# A minibinder against a Nectriaceae dirigent protein

An aspartate stands out in one loop of the target, a dirigent protein from Nectriaceae: it is a negative charge among mostly nonpolar neighbours. A 65-residue minibinder lays its first helix across this loop and those nearby. All structures and binding outcomes here are computed, not measured.

Target sequence: MKFANFPILIPAFTAQIYIDAPLVINPDLLNIPFVPNLGTLVSEPGYEPPLEATFVHGSDFLRRDPDGQRVRLDVSSVARDSMSGAMLRFSYNGVVGVAGDEGRVIRGDGNATTTGFGNAFVQVRFETNASGLKPLQDKLYVGSGRFIVEENQPIIVEYKISEVGAQCSEQPEGG

Starting binder: QSQEDSPGGPSWLYHKMIVLAPQNPNLDKELKKEYLKEAREALKNGDYEEFYYIFEDFIKAVAEQ

The predicted pose of the binder on its target:
Amino acid sequence: MKFANFPILIPAFTAQIYIDAPLVINPDLLNIPFVPNLGTLVSEPGYEPPLEATFVHGSDFLRRDPDGQRVRLDVSSVARDSMSGAMLRFSYNGVVGVAGDEGRVIRGDGNATTTGFGNAFVQVRFETNASGLKPLQDKLYVGSGRFIVEENQPIIVEYKISEVGAQCSEQPEGG
Amino acid sequence: QSQEDSPGGPSWLYHKMIVLAPQNPNLDKELKKEYLKEAREALKNGDYEEFYYIFEDFIKAVAEQ
């Protein structure tokens, strides 16, 4: 197309992570625990290898930037795949812009509400010894996130996660 | 108006109640619903002093056994 040889994004997973109230380590560093044994990590239809997992536990070491405009995410977690019974490490790092609705959620403002996508982005990594899931370790993944704030459930962080792939080889676009 | 800067802000505490409610089998299910309803209404009205009283009362009622 217009831009040859740029990577493309292939829809791969939707994650929904239920989170608990932050633990304050210092003014610029929080730990935000997962609510254990809740949440899902599910492959998009047709994506291989298929995955239907529940988060066992994890947490985010969320760090505020000095200028107050962004927070940095540092997440490590364990998920259990229901189809194989296997454990996976699911980890990610990323950045969230906090000038708008996302900031209200992170601060815990009384008027915090569900946010849109477009202000939270992550790089996702998998680790597992399950032979059928090992291909996940050979790919690069990125995610776009939002917060879901609804009065009848814990706060959810939702990620739409894509595999980084190559453009179609049927179009030899050379510059 | 938000009164607290972090991380005990009212929205976090309300959603903490939602997390804790199913984890405590000793408290009556209908009473849990009433706590959540009262807390939600206080939060919606911006009555944070009332909200914090409800939250503290809930925490005492569901204290881990």

That aspartate, Asp20, pairs with binder Lys16. The binder's Trp12, His15, Ile18 and Val19 line the same helix face, and its second helix reaches target Glu151. Each round mutates the reference, meaning the best design so far, initially the starting binder.

## The first helix and its neighbour

Round 1, isoleucine 18 to valine with arginine 40 to alanine, is predicted to be very unfavorable for binding. In the reference, Ile18 rests on target Asn152, Gln153 and Pro154, and Arg40 forms a salt bridge with target Glu151. The variant cannot be placed reliably, and either shortened side chain could be responsible.

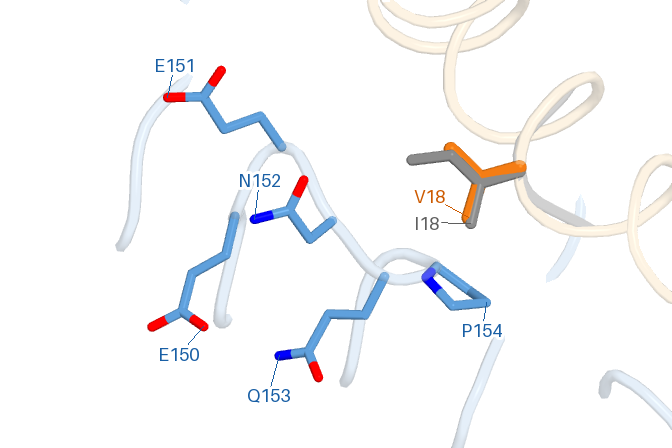
Isoleucine 18 (gray) to valine (orange), overlaid on the earlier pose, beside target residues Glu150 through Pro154 (blue). Throughout, dashed lines are the polar contacts of just the one model drawn; the text follows the consensus of the predictions, so the two can differ.

With tryptophan 12 to isoleucine in round 2, the modelled binder appears to bind far less tightly. Trp12 lies among target residues including Ala21, Pro22 and Ile155, and hydrogen-bonds to the backbone of Val105 and Ile106. Isoleucine lacks both the broad ring and its NH, which may explain why no dependable pose emerges.

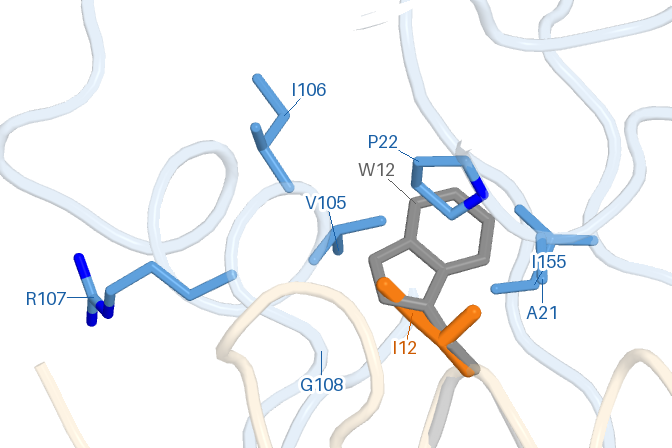
Tryptophan 12 to isoleucine, overlaid on the earlier pose, near target Pro22, Ile106 and Ile155.

Consider round 3, histidine 15 to arginine, which sharply worsens predicted binding. His15 touches target Val149 and Ile155 and hydrogen-bonds to the Gln153 backbone. Arginine is perhaps too long for this space, and the binder's placement becomes uncertain.

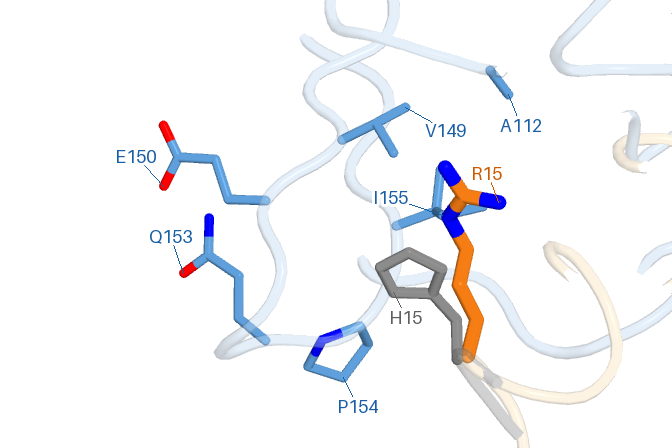
Histidine 15 to arginine, overlaid on the earlier pose, near target Val149, Gln153 and Ile155.

Round 4's binder, with histidine 15 to aspartate, is a much weaker predicted hit than the reference. It too lacks a clear pose. Since both charges fare badly, the ring's fit against target Ile155 may be what matters.

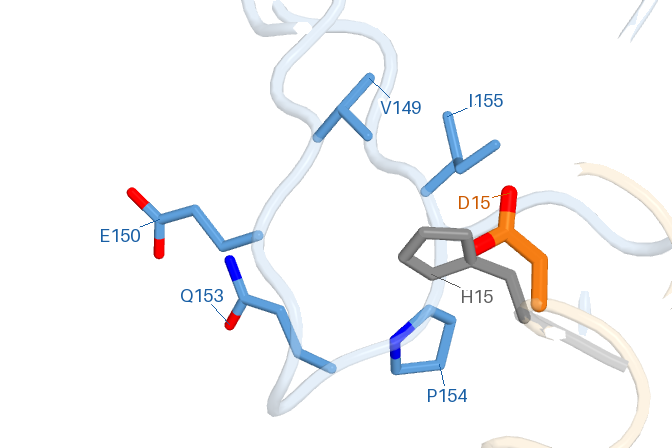
Histidine 15 to aspartate, overlaid on the earlier pose, near target Val149, Gln153 and Ile155.

## The N-terminal loop

In round 5, aspartate 5 to leucine makes the binder superior to the reference in computed binding. Asp5 only grazes target Arg107, whereas Leu5, in a shifted pose, meets target Asp28, Leu30, Leu62 and Arg64. The added nonpolar contact plausibly helps. This variant becomes the reference.

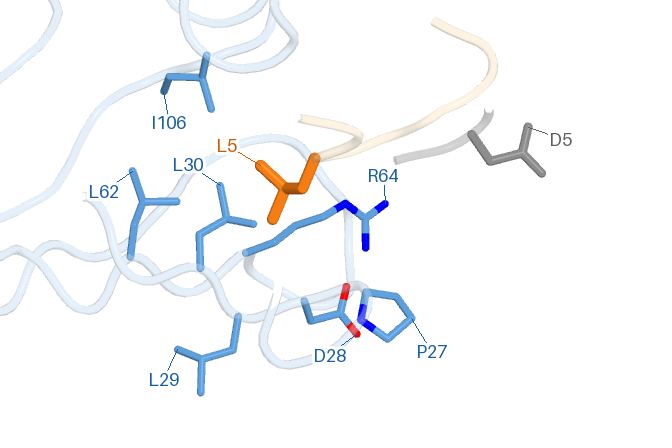
Aspartate 5 to leucine, with the old binder overlaid on the new pose, near target Asp28, Leu30, Leu62 and Arg64.

## The middle of the interface

There is reason to expect that round 6, histidine 15 to lysine with isoleucine 18 to glycine, makes binding much weaker. In the shifted reference, His15 touches target Asp20, Pro154 and Ile155 and hydrogen-bonds to the Ile155 backbone. The variant has no reliable pose; lysine removes the ring, while glycine gives up packing and may loosen the helix.

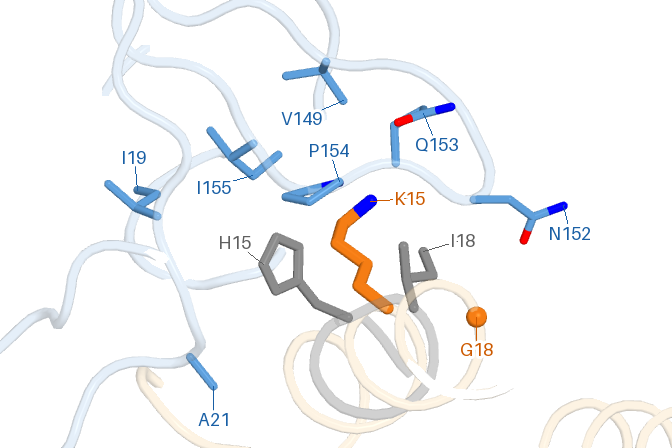
Histidine 15 to lysine and isoleucine 18 to glycine, near target Asn152 through Ile155.

Round 7, histidine 15 to tyrosine with isoleucine 18 to serine, has a strongly unfavorable predicted effect. Tyrosine may crowd the histidine's space, and serine offers little to cover target Pro154. The pose is unresolved, and the two effects cannot be separated.

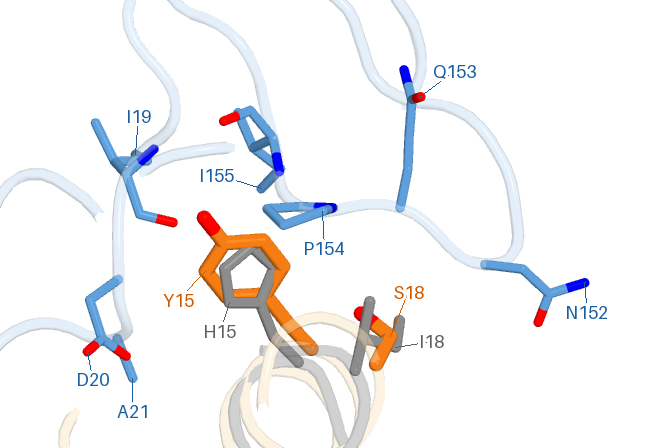
Histidine 15 to tyrosine and isoleucine 18 to serine, overlaid on the earlier pose, near target Asp20, Pro154 and Ile155.

With valine 19 to phenylalanine in round 8, the binder is predicted to hold far less tightly. Val19 fits between target Asp20, Val35 and Pro154. A phenyl ring probably overfills that gap, and no convincing complex results.

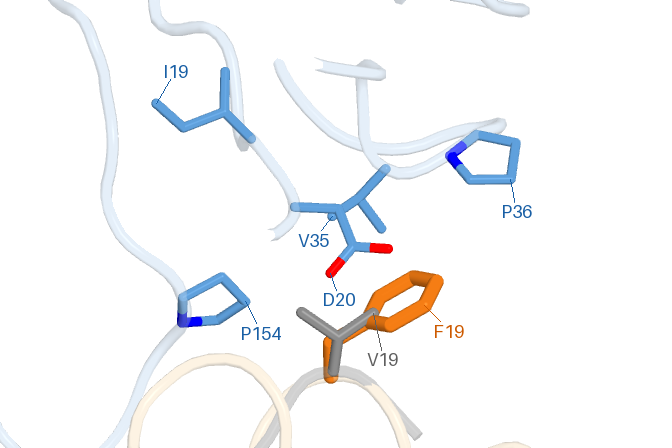
Valine 19 to phenylalanine, near target Asp20, Val35 and Pro154.

Consider tryptophan 12 to phenylalanine in round 9, which greatly worsens modelled binding. The smaller ring cannot make Trp12's hydrogen bond to the target's Ile106 backbone, and the pose is doubtful. Aromatic character alone seems insufficient.

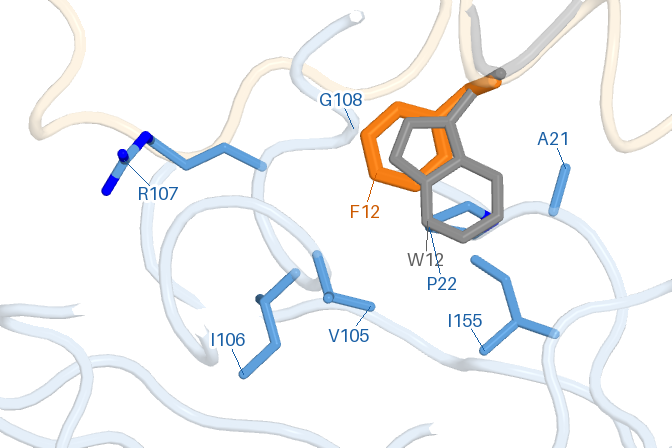
Tryptophan 12 to phenylalanine, near target Pro22, Ile106 and Ile155.

Round 10's binder, with serine 6 to aspartate and lysine 16 to asparagine, is a far weaker computed hit. Ser6 only brushes target Arg107, while Lys16 touches target Ala21 and pairs with Asp20. Losing that charge pair is a plausible cause, but the mutations come together and leave no trustworthy pose.

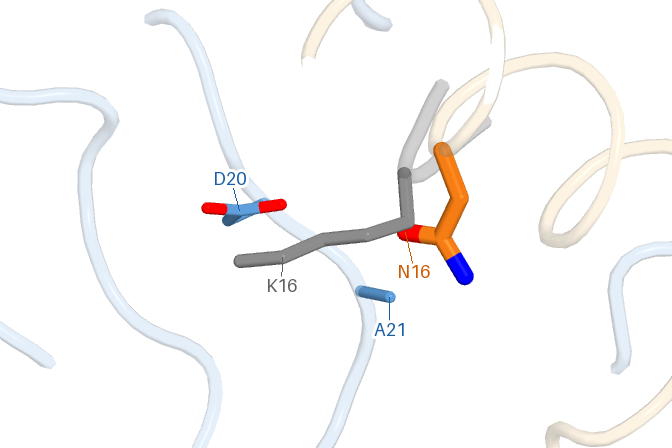
Lysine 16 to asparagine, near target Asp20 and Ala21.

In round 11, tryptophan 12 to lysine leaves the binder far inferior in predicted binding. A flexible, charged chain presumably cannot replace the ring against target Pro22 and Ile155, and the binder finds no definite position.

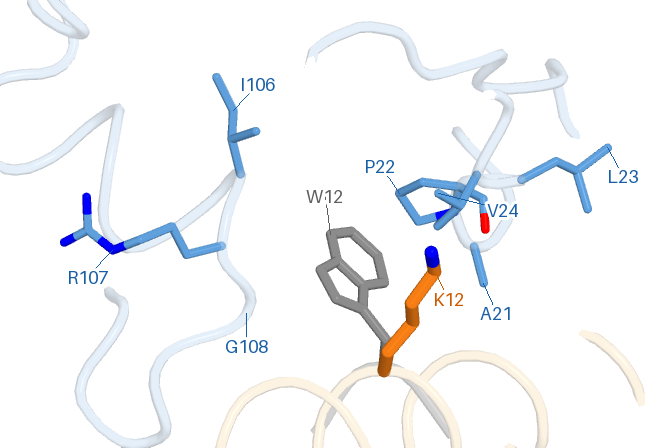
Tryptophan 12 to lysine, overlaid on the earlier pose, near target Ala21, Pro22 and Ile106.

## The C-terminal end of the first helix

Round 12, proline 22 to valine, is expected to make binding stronger. Binder Pro22 has no lasting target contact, but Val22 reaches target Pro154 and restores a backbone NH, which may steady the helix. Binder Gln23 gains contact with target Val35, and His15 moves its hydrogen bond from target Ile155 to the Ile19 backbone. Packing of His15 on target Asp20 and Ser11 on target Gly108 is lost. The variant becomes the reference.

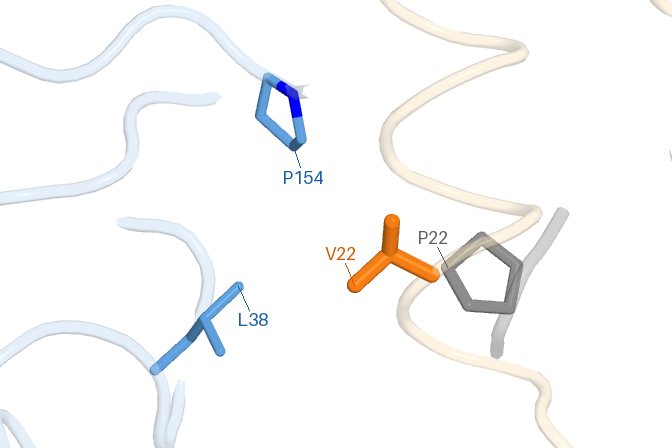
Proline 22 to valine, near target Leu38 and Pro154.

Round 13, valine 22 to arginine, is computed to be unfavorable for binding. Arginine still touches target Pro154, but binder His15 loses its hydrogen bond to target Ile19. A compact nonpolar side chain seems to suit this spot better, and Val22 stays.

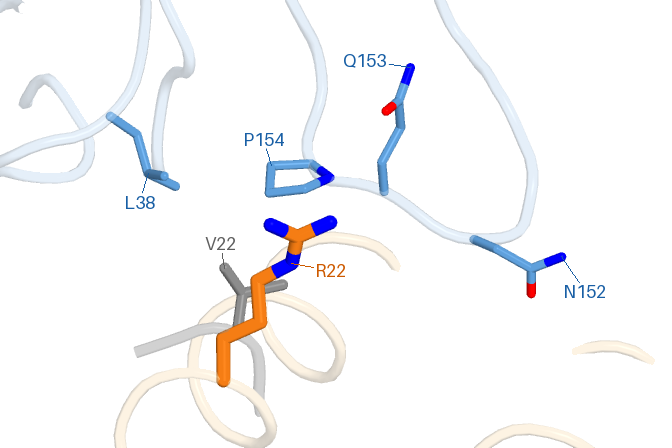
Valine 22 to arginine, near target Leu38 and Pro154.

## The polar flanks

With lysine 16 to phenylalanine and arginine 40 to histidine in round 14, the modelled binder appears to bind much less tightly. Arg40 now only skims target Asn152, so suspicion falls on removing the salt bridge to target Asp20, though no credible pose is available to check.

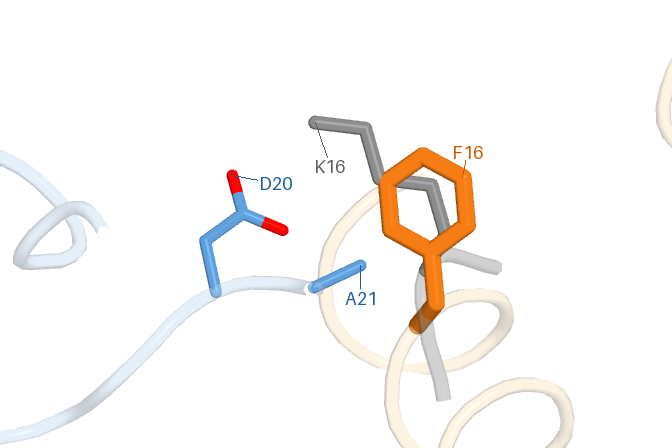
Lysine 16 to phenylalanine, near target Asp20 and Ala21.

Consider round 15, glutamine 3 to glutamate with lysine 16 to arginine, which leaves predicted binding about the same. Binder position 3 loses its backbone hydrogen bond to target Arg64, but Arg16 preserves the salt bridge with target Asp20. The reference is unchanged.

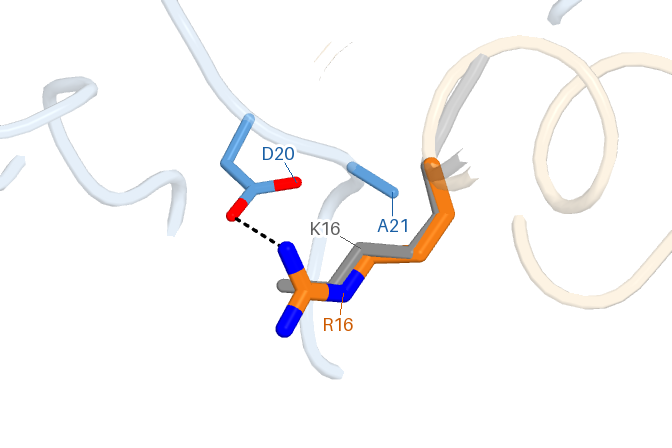
Lysine 16 to arginine, near target Asp20 and Ala21.

Round 16's binder, with glutamine 3 to methionine and lysine 16 to methionine, is a much weaker predicted hit. Met16 hardly reaches target Asp20, Leu5 leaves target Leu30 and Arg64, and His15 loses its bond to target Ile19. Position 3 also lets go, but that was tolerated in round 15, which points to the missing positive charge.

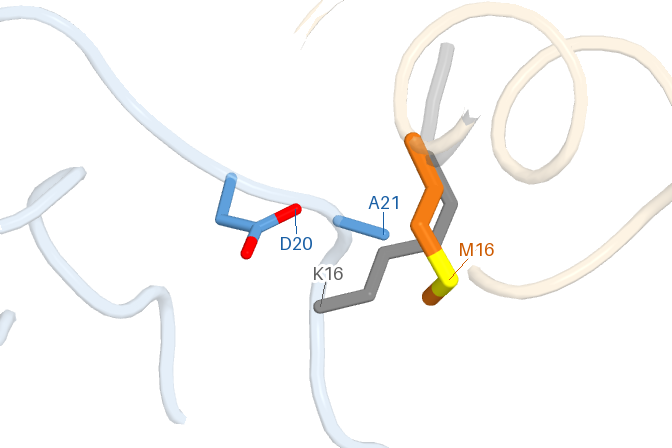
Lysine 16 to methionine, near target Asp20 and Ala21.

In round 17, tyrosine 14 to arginine makes the binder superior in modelled binding, and it becomes the reference. Both side chains hydrogen-bond to target Asn152. Binder Leu36 now touches that asparagine too, while Lys16 leaves target Ala21. A positive charge near target Glu151 may help, though these contacts do not settle the cause.

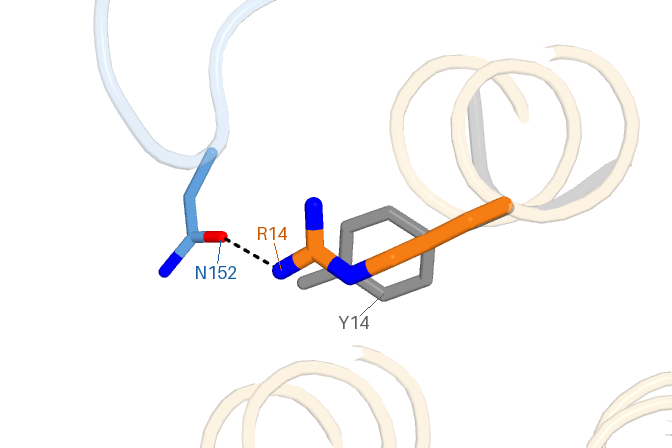
Tyrosine 14 to arginine, near target Asn152.

## The N-terminal loop and the start of the helix

There is reason to expect that serine 2 to phenylalanine, in round 18, makes binding neither stronger nor weaker. Ser2 has no regular partner; Phe2 leans on target Arg64, but Leu5 loses target Leu30, perhaps an even trade. The mutation is not kept.

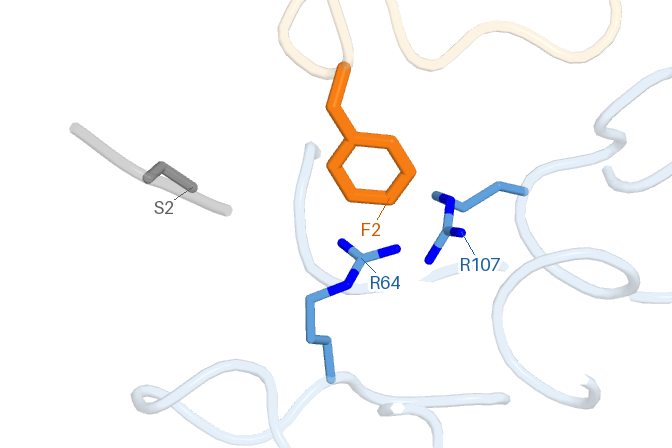
Serine 2 to phenylalanine, with the old binder overlaid on the new pose, near target Arg64 and Arg107.

Round 19, leucine 5 to aspartate with serine 11 to tyrosine, is predicted to be favorable for binding, and both mutations are kept. Tyr11 lies against target Gly110, replacing Ser11's hydrogen bond to the Gly108 backbone. Binder position 5 trades target Leu30 and Arg64 for Asp109, a like charge. Given round 5, the tyrosine may be outweighing a cost, but no variant isolates it.

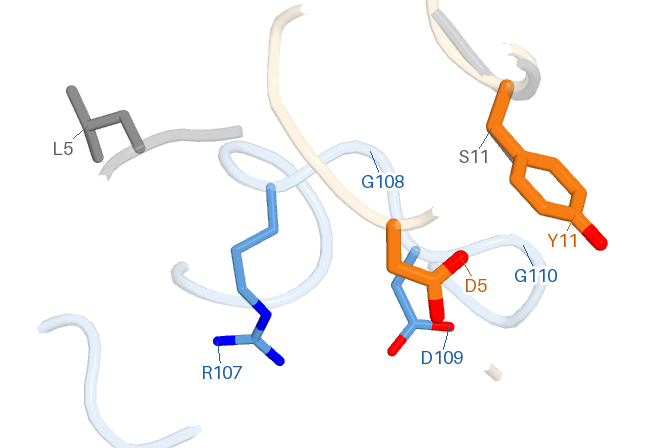
Leucine 5 to aspartate and serine 11 to tyrosine, with the old binder overlaid on the new pose, near target Arg107 through Gly110.

## The whole interface

The round 19 design is the best overall, with a confidently modelled interface and far better predicted binding than the start. It carries Tyr11, Arg14 and Val22, with position 5 back to aspartate.

Final binder: QSQEDSPGGPYWLRHKMIVLAVQNPNLDKELKKEYLKEAREALKNGDYEEFYYIFEDFIKAVAEQ

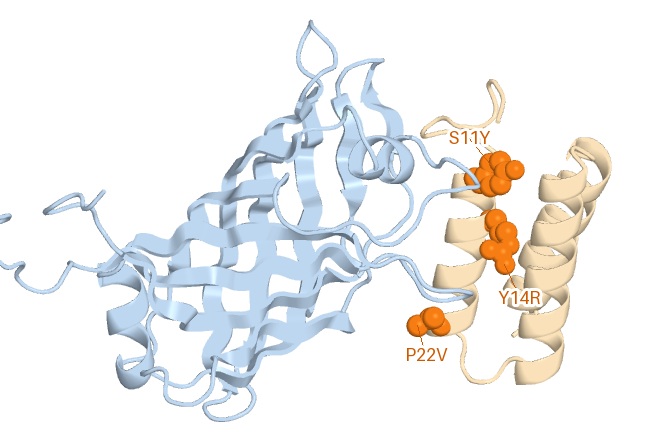
The final complex, with the target pale blue, the binder pale orange and side chains that differ from the start as orange spheres.

The predictions favor a binder helix anchored by Trp12, which combines broad packing with a hydrogen bond to the target's Ile106 backbone, and by His15 against target Pro154 and Ile155. They favor a positive charge at position 16, lysine or apparently arginine, facing target Asp20. Around target Pro154 they prefer the binder's branched nonpolar Ile18, Val19 and Val22, although Ile18 is only tested in paired mutations.

At the edges, they favor arginine at binder position 14, which joins Arg40 in salt bridges to target Glu151 in the final model, and possibly tyrosine at 11. The N-terminal loop is more forgiving. They argue against replacing Trp12 or His15, neutralizing position 16, shrinking position 18, or placing a bulky ring at 19 or arginine at 22.